The target is a thioesterase from Williamsia. Its site combines a helix, a neighbouring loop and a short strand, and the binder is a 123-residue nanobody.

Target sequence: MTGMSDHVVTVSLQLRWGDMDVNNHINNVAIARLFEESRVRAGMALLIASGAPPSEDGALIDGGLVVVRQEIEYLASIPYSGDDITSRVWLSRVGTSSFDFGCVLTDPAGAPFAQAETTLVCVDPAGRPVGLGEGVAAAMRDRVEAPVALRSRRP

Starting nanobody: QLQLQESGPGLVKPSETLSLTCTVSGGPTTAEMYLWGWIRQPPGKGLEWIGHIDNSGITEYNPSLENRVTISVDTSKNQFSLKLSSVTAADTAVYYCARSDYSGGIFRLFAVRGQGTLVTVSS

Computed backbone of the complex, before any changes:
Amino acid sequence: MTGMSDHVVTVSLQLRWGDMDVNNHINNVAIARLFEESRVRAGMALLIASGAPPSEDGALIDGGLVVVRQEIEYLASIPYSGDDITSRVWLSRVGTSSFDFGCVLTDPAGAPFAQAETTLVCVDPAGRPVGLGEGVAAAMRDRVEAPVALRSRRP
Amino acid sequence: QLQLQESGPGLVKPSETLSLTCTVSGGPTTAEMYLWGWIRQPPGKGLEWIGHIDNSGITEYNPSLENRVTISVDTSKNQFSLKLSSVTAADTAVYYCARSDYSGGIFRLFAVRGQGTLVTVSS
């Protein structure tokens, strides 16, 4: 039982009856919302666990985080069963003011439903990009894992 | 305007349960989601996220602590709490409660944070 990385955060997600399509599967717009919920819930663990001395006001990252790009692949239909599904989230790239989350939605046994790569940018209150800070970025890079293998990345 | 205040014992014996309360006071909030969380800083080390709870009661915990941690909310008292069981000297730290916000596609980490309270684990 090895190979599990503390660089990967697991989140349990509830399915909603109202998110079903006419084929009794979770619709694709709802899947995008599940990815959003995943990164919001996992973002604390991934960004804070990268570790940095606290700033004077205690913030790890001074600005807000905004999604600027998302690529999603739908691998299998998600049936509504009342059971939670699993999301695994990790850092897949760290730049100067931006970073990527890799994310995979699975059943409880690990069979994949959907996968995504999402790019976030740190912004100031005026919405302008700001740097992550050298220490924070370096700590985040130490926890980077390989990005999701998306079809657009395989000719 | 919005304020968070930690309270609880500053000294806890090994093997016992560390119990802290965060009291929330101040004005209204309009975000789509709030995460009410606990973080800590051991002496001479960086911040460590412990866990958080949303307004619906859904929790997420640091995997390294999840077997020992419970975060709960008492809406009637505007409080949320941390219990960390089976403590050792490694759990000595300054503990902070904090709120993170999600709204309009923007996630703000630790938008509001308490002053922190030192908890020492010692015989």

Numbering is sequential along each chain, with no antibody scheme. The target's helix presents charged Glu36 and Arg41 alongside nonpolar Val40, Met44 and Leu47. Its loop includes Ile48, Leu60 and Ile61, and its strand includes Gly64 through Val67. All structures and outcomes here come from computation, not measurement. Each trial mutates the parent sequence, meaning the best nanobody so far.

Problem: What is the expected affinity change for Glu60→Asp with Ser100→Asp?

Solution: A large increase, and this becomes the parent sequence. In CDR2, Glu60 rests against target Val11 and Arg41, whereas the shorter Asp forms a salt bridge with Arg41. In CDR3, position 100 touches target Met44 either way. The charge pairing is a plausible cause, though the two mutations are not tested separately.

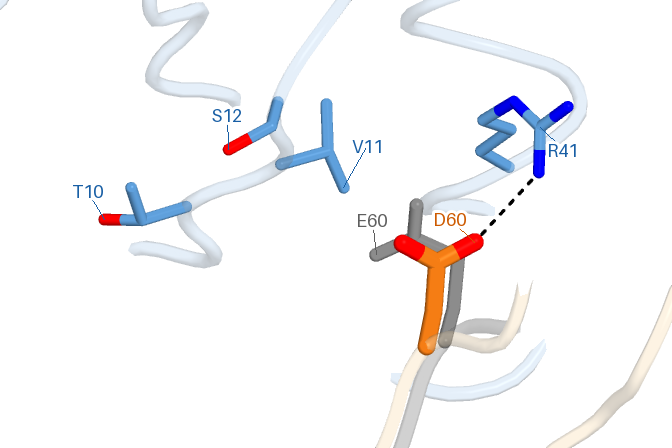
Glu60→Asp, with the old side chain gray, the new one orange, and target Thr10, Val11, Ser12 and Arg41 blue. In every panel, a dashed line is a polar contact in that particular model; only those that persist from model to model count as bonds in the text.

Problem: Should Asp100→Tyr with Leu109→Gly be avoided?

Solution: Yes, predicted binding drops. Tyr100 still meets target Met44, but glycine has no side chain to replace Leu109's contacts with target Met44, Leu47 and Leu60. The nanobody shifts, and its Tyr102 loses a hydrogen bond to target Glu36. Reduced packing and a floppier CDR3 may both contribute.

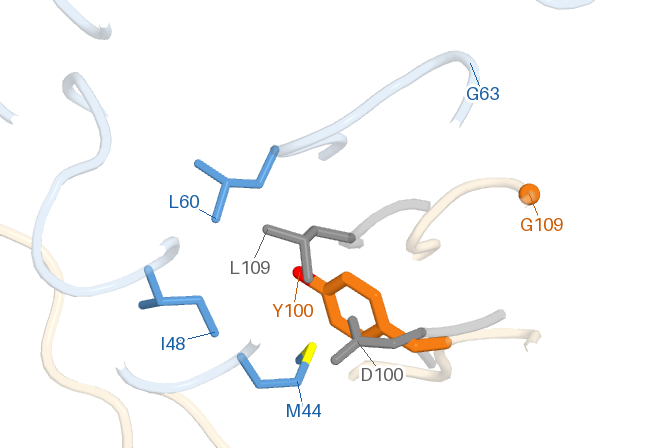
Leu109→Gly and Asp100→Tyr near target Met44, Ile48, Leu60 and Gly63, with the old binder overlaid on the new pose.

Problem: Gain, loss or no change from Asp60→Ile with Phe107→Leu?

Solution: A large predicted loss. Ile60 touches target Ala45 but cannot form the salt bridge to Arg41. In CDR3, Leu107 keeps the backbone hydrogen bond to target Leu65 while giving up phenylalanine's packing against that residue. Either loss could matter.

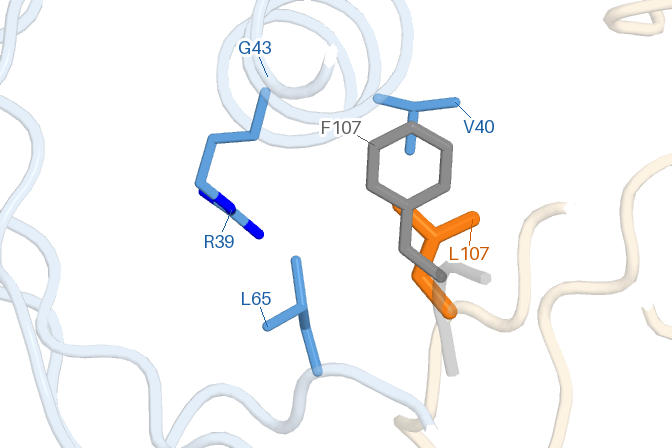
Phe107→Leu beside target Arg39, Val40, Gly43 and Leu65.

Problem: Does Asp100→Ser with Leu109→Tyr improve recognition of the target?

Solution: No; predicted recognition is about the same, so the parent sequence stays. Tyr109 keeps leucine's partners and adds target Gly43 and Leu65. However, Ser100 only grazes target Met44, and binder Phe107 stops packing against target Leu65. These changes may cancel out.

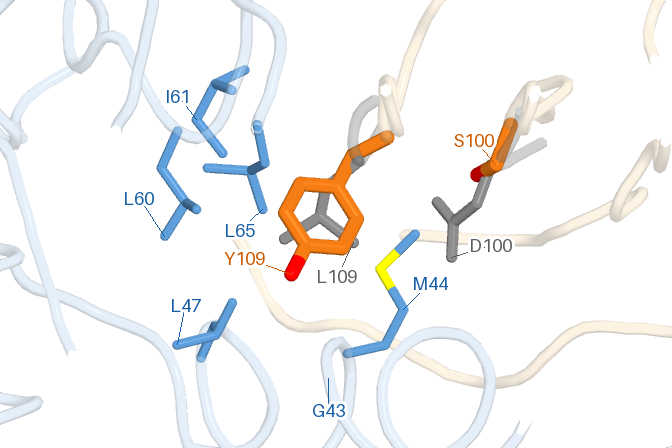
Leu109→Tyr and Asp100→Ser near target Gly43, Met44, Leu47, Leu60 and Leu65.

Problem: How is affinity expected to change with Asp60→Gln and Ile106→Phe?

Solution: It falls sharply. Neutral Gln60 trades the salt bridge with target Arg41 for a hydrogen bond to the backbone of target Thr10. Position 106 lies against target Gly64 and Val66 with either side chain, so the missing charge seems the likelier cause.

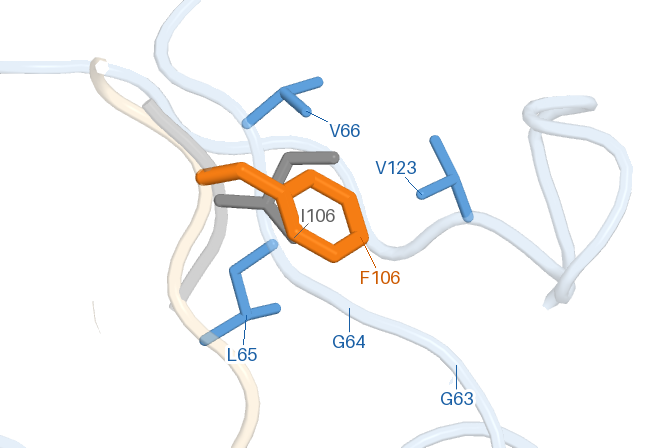
Ile106→Phe beside target Gly64, Leu65 and Val66.

Problem: Should Gly105→Phe with Leu109→Ile be avoided?

Solution: Yes, modelled binding weakens. Phe105 only skims the target strand despite its bulk. Ile109 holds target Met44 but loses Leu47 and Leu60, perhaps because branching nearer the backbone changes its reach. Binder Asp54 also loses its salt bridge to target Arg41.

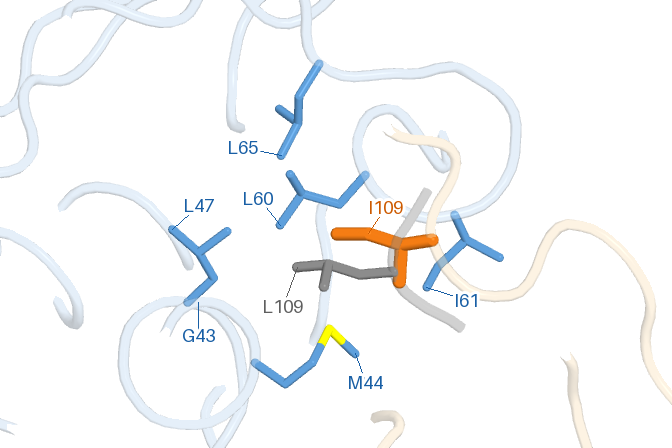
Leu109→Ile among target Met44, Leu47 and Leu60.

Problem: Gain, loss or no change from Ile58→Leu with Gly105→Glu?

Solution: A large computed loss. Before and after, position 58 only brushes target Arg41, and position 105 hardly reaches target Leu65 and Val66. The contacts do not explain this result.

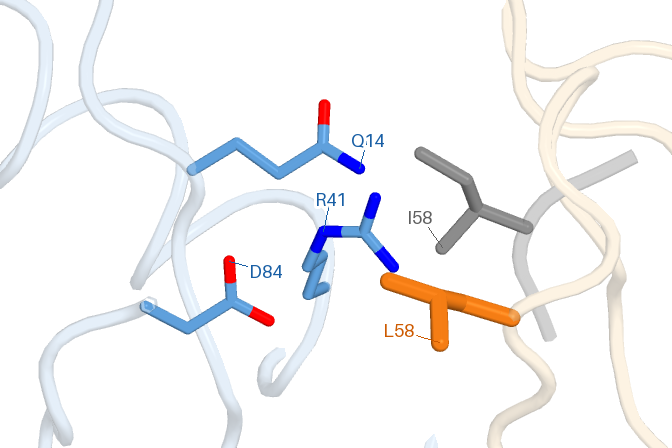
Ile58→Leu near target Gln14, Arg41 and Asp84.

Problem: Does Leu109→Pro with Phe110→Met improve recognition of the target?

Solution: Yes, predicted recognition improves, and both mutations join the parent sequence. Position 109 goes from target Met44, Leu47 and Leu60 to Leu47 and Leu65. Of Phe110's target partners, Met44, Ile48 and Ile61, methionine keeps only Ile48. With fewer partners, the benefit may come from proline restraining CDR3 or from flexible methionine fitting more comfortably.

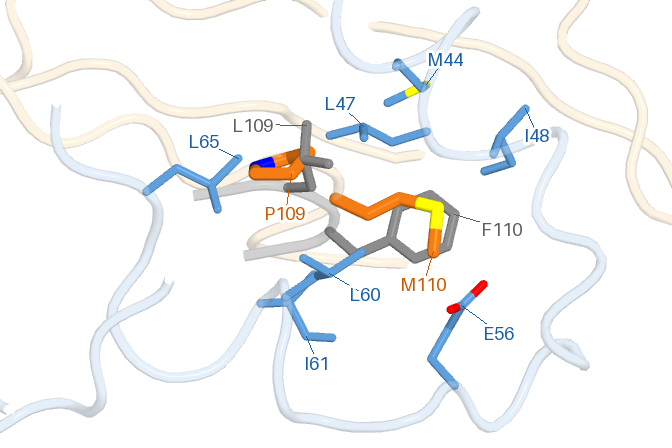
Leu109→Pro and Phe110→Met among target Met44, Leu47, Ile48, Leu60, Ile61 and Leu65.

Problem: What is the expected affinity change for Asp54→Thr with Gly57→Leu?

Solution: An increase, and both CDR2 mutations carry forward. Thr54 gives up a salt bridge and now scarcely meets target Arg41, while position 57 has no consistent target contact as either residue. Elsewhere, binder Met33 moves from target Arg41 to Val40, and binder Pro109 picks up target Ile61. The benefit may be indirect, since contacts at the mutated positions do not account for it.

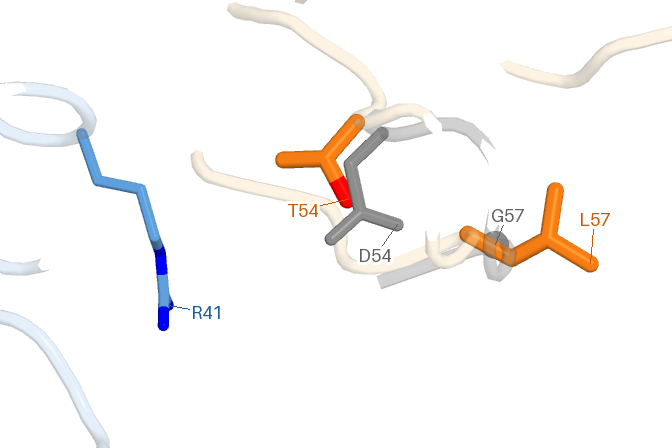
Asp54→Thr and Gly57→Leu with target Arg41.

Problem: Should Phe107→Leu with Arg108→Ser be avoided?

Solution: Yes, predicted binding drops steeply. In the parent sequence, Phe107 sits against target Val40, Gly43 and Leu65, while Arg108 only grazes target Gly63 and Gly64. The variant cannot be placed reliably on the target, so its contacts are unknown. Losing the aromatic ring is a reasonable suspect, but the arginine may matter too.

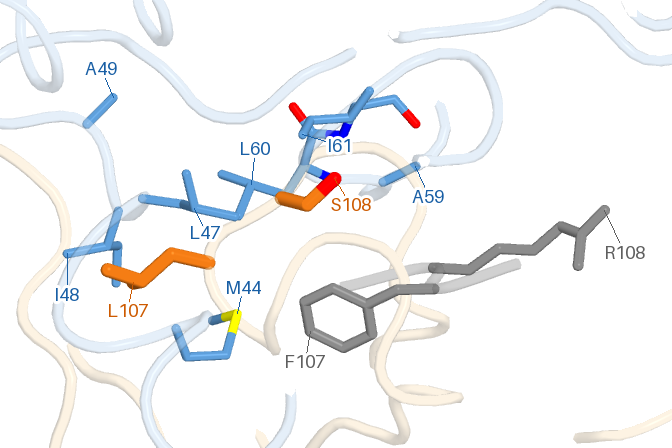
Phe107→Leu and Arg108→Ser, with the variant overlaid on the earlier design's pose, near target Met44, Leu47, Ile48 and Leu60.

Problem: Gain, loss or no change from Ile106→Phe with Phe107→Trp?

Solution: A predicted loss. Phe106 keeps the same strand partners. Trp107 retains the backbone hydrogen bond and reaches target Leu47, Phe101 and Leu120, but leaves Val40. Binder Ile39 and Pro109 lose target Ile48 and Ile61, respectively, suggesting that the added bulk disturbs packing elsewhere.

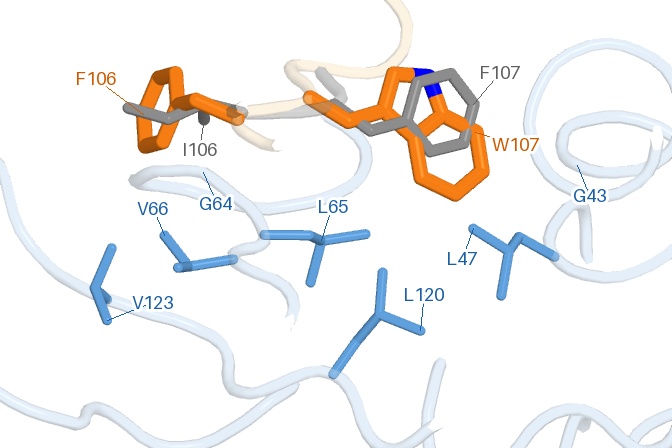
Phe107→Trp and Ile106→Phe among target Gly43, Leu47, Leu65, Val66 and Leu120.

Problem: Does Asp60→Glu with Met110→Phe improve recognition of the target?

Solution: No, modelled recognition worsens. Glu60 still forms the salt bridge to target Arg41, so lost charge pairing is not the explanation. Phe110 keeps target Met44 but swaps Leu60 for Pro54, and neighbouring binder Pro109 loses target Leu47 and Ile61. The rigid ring may unsettle CDR3, though the longer acid could also contribute.

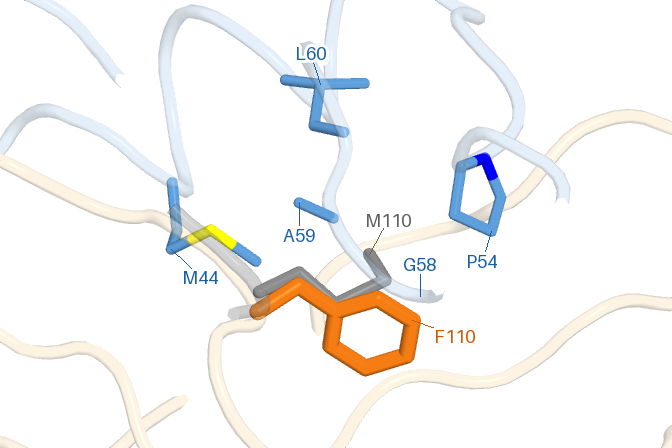
Met110→Phe beside target Met44, Pro54 and Leu60.

Problem: How is affinity expected to change with Asp100→Leu and Met110→Val?

Solution: It decreases. Leu100 extends beyond target Met44 to Gly43 and Ile48, but the short Val110 loses target Met44 and Leu60 and only brushes Ile61. The nanobody shifts, and its framework residues Ile39, Leu47 and Trp49 all lose target Ile48. Extra local packing apparently fails to compensate.

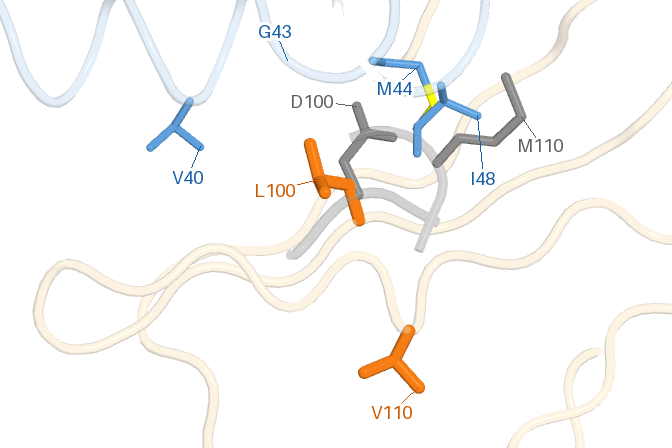
Met110→Val and Asp100→Leu near target Val40, Gly43, Met44 and Ile48, with the old binder overlaid on the new pose.

Problem: Should Leu35→Asp with Phe107→Trp be avoided?

Solution: Yes, computed binding falls sharply. Trp107 preserves phenylalanine's contacts this time, and position 35 in CDR1 remains in marginal contact with target Val40. Binder Tyr102 and Pro109 lose target Val40 and Leu47, respectively. Placing a charge beside a nonpolar patch may be costly, as may enlarging the ring.

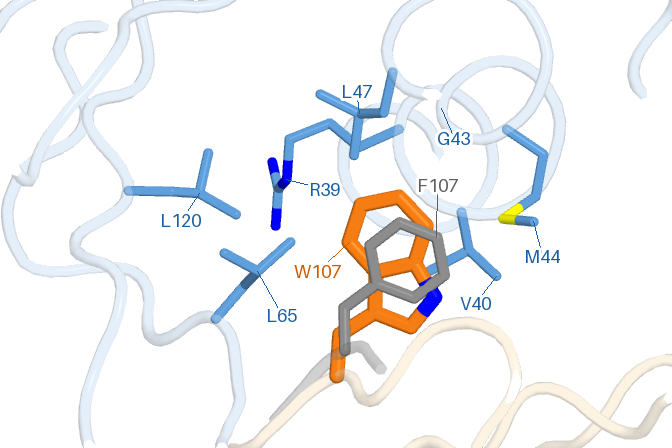
Phe107→Trp among target Val40, Gly43, Met44, Leu47 and Leu65.

Problem: Gain, loss or no change from Thr54→Asp with Met110→Phe?

Solution: A large predicted loss. Asp54 regains its salt bridge to target Arg41, while Phe110 keeps target Met44 but loses Leu60. The binder moves, and its Ile39 and Arg113 part from target Ile48 and Gly58, respectively. An added salt bridge does not guarantee a better overall fit.

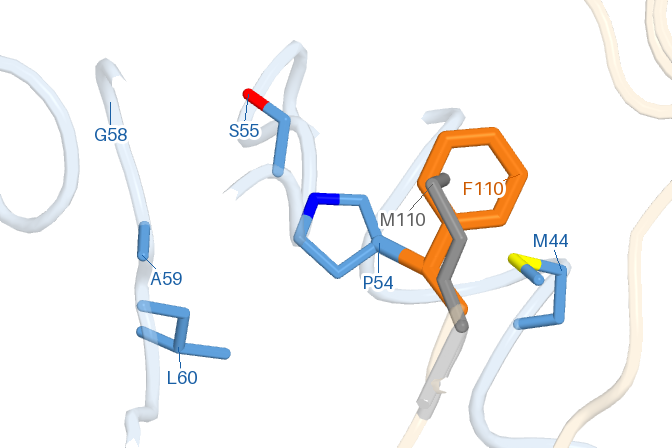
Met110→Phe near target Met44, Pro54, Gly58 and Leu60.

The best design overall carries Asp54→Thr, Gly57→Leu, Glu60→Asp, Ser100→Asp, Leu109→Pro and Phe110→Met. It is predicted to bind far better than the starting nanobody, and its interface is modelled with confidence.

Final nanobody: QLQLQESGPGLVKPSETLSLTCTVSGGPTTAEMYLWGWIRQPPGKGLEWIGHITNSLITDYNPSLENRVTISVDTSKNQFSLKLSSVTAADTAVYYCARDDYSGGIFRPMAVRGQGTLVTVSS

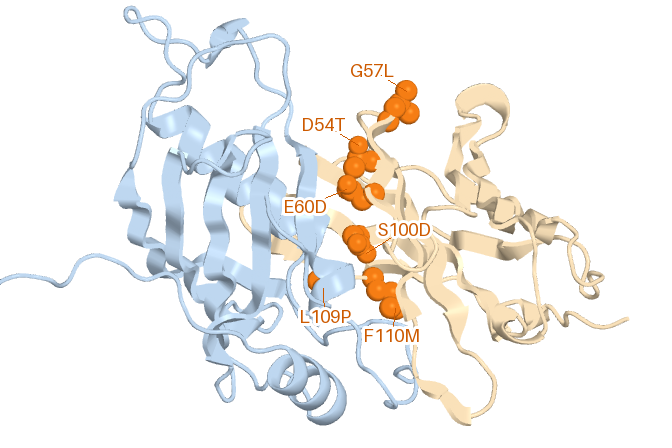
The whole final complex, with the target pale blue, the binder pale orange and side chains that differ from the start as orange spheres.

Because the mutations come in pairs, what this target wants at any single position is an inference. The predictions favor a short acid at binder position 60, paired with target Arg41. They also favor phenylalanine at binder position 107, spanning the target's helix and strand while its backbone hydrogen-bonds to target Leu65. Nearby, binder Pro109 and Met110 together suit the nonpolar patch of target Met44, Leu47, Leu60, Ile61 and Leu65. Binder Thr54 and Leu57 are favored as a pair despite little direct contact.

The favored design also keeps binder Tyr102 hydrogen-bonded to target Glu36, binder Ile106 on the strand, binder Asp100 against target Met44, and hydrophobic framework residues around target Ile48.

In the combinations tried, the predictions argue against neutral residues at binder position 60, leucine or tryptophan at 107, glycine or isoleucine at 109, and valine or a return to phenylalanine at 110. They likewise disfavor aspartate at 35, tyrosine or leucine at 100, phenylalanine or glutamate at 105, and phenylalanine at 106. Overall, they favor one well-placed salt bridge and nonpolar side chains that fit together over simply adding bulk or charge.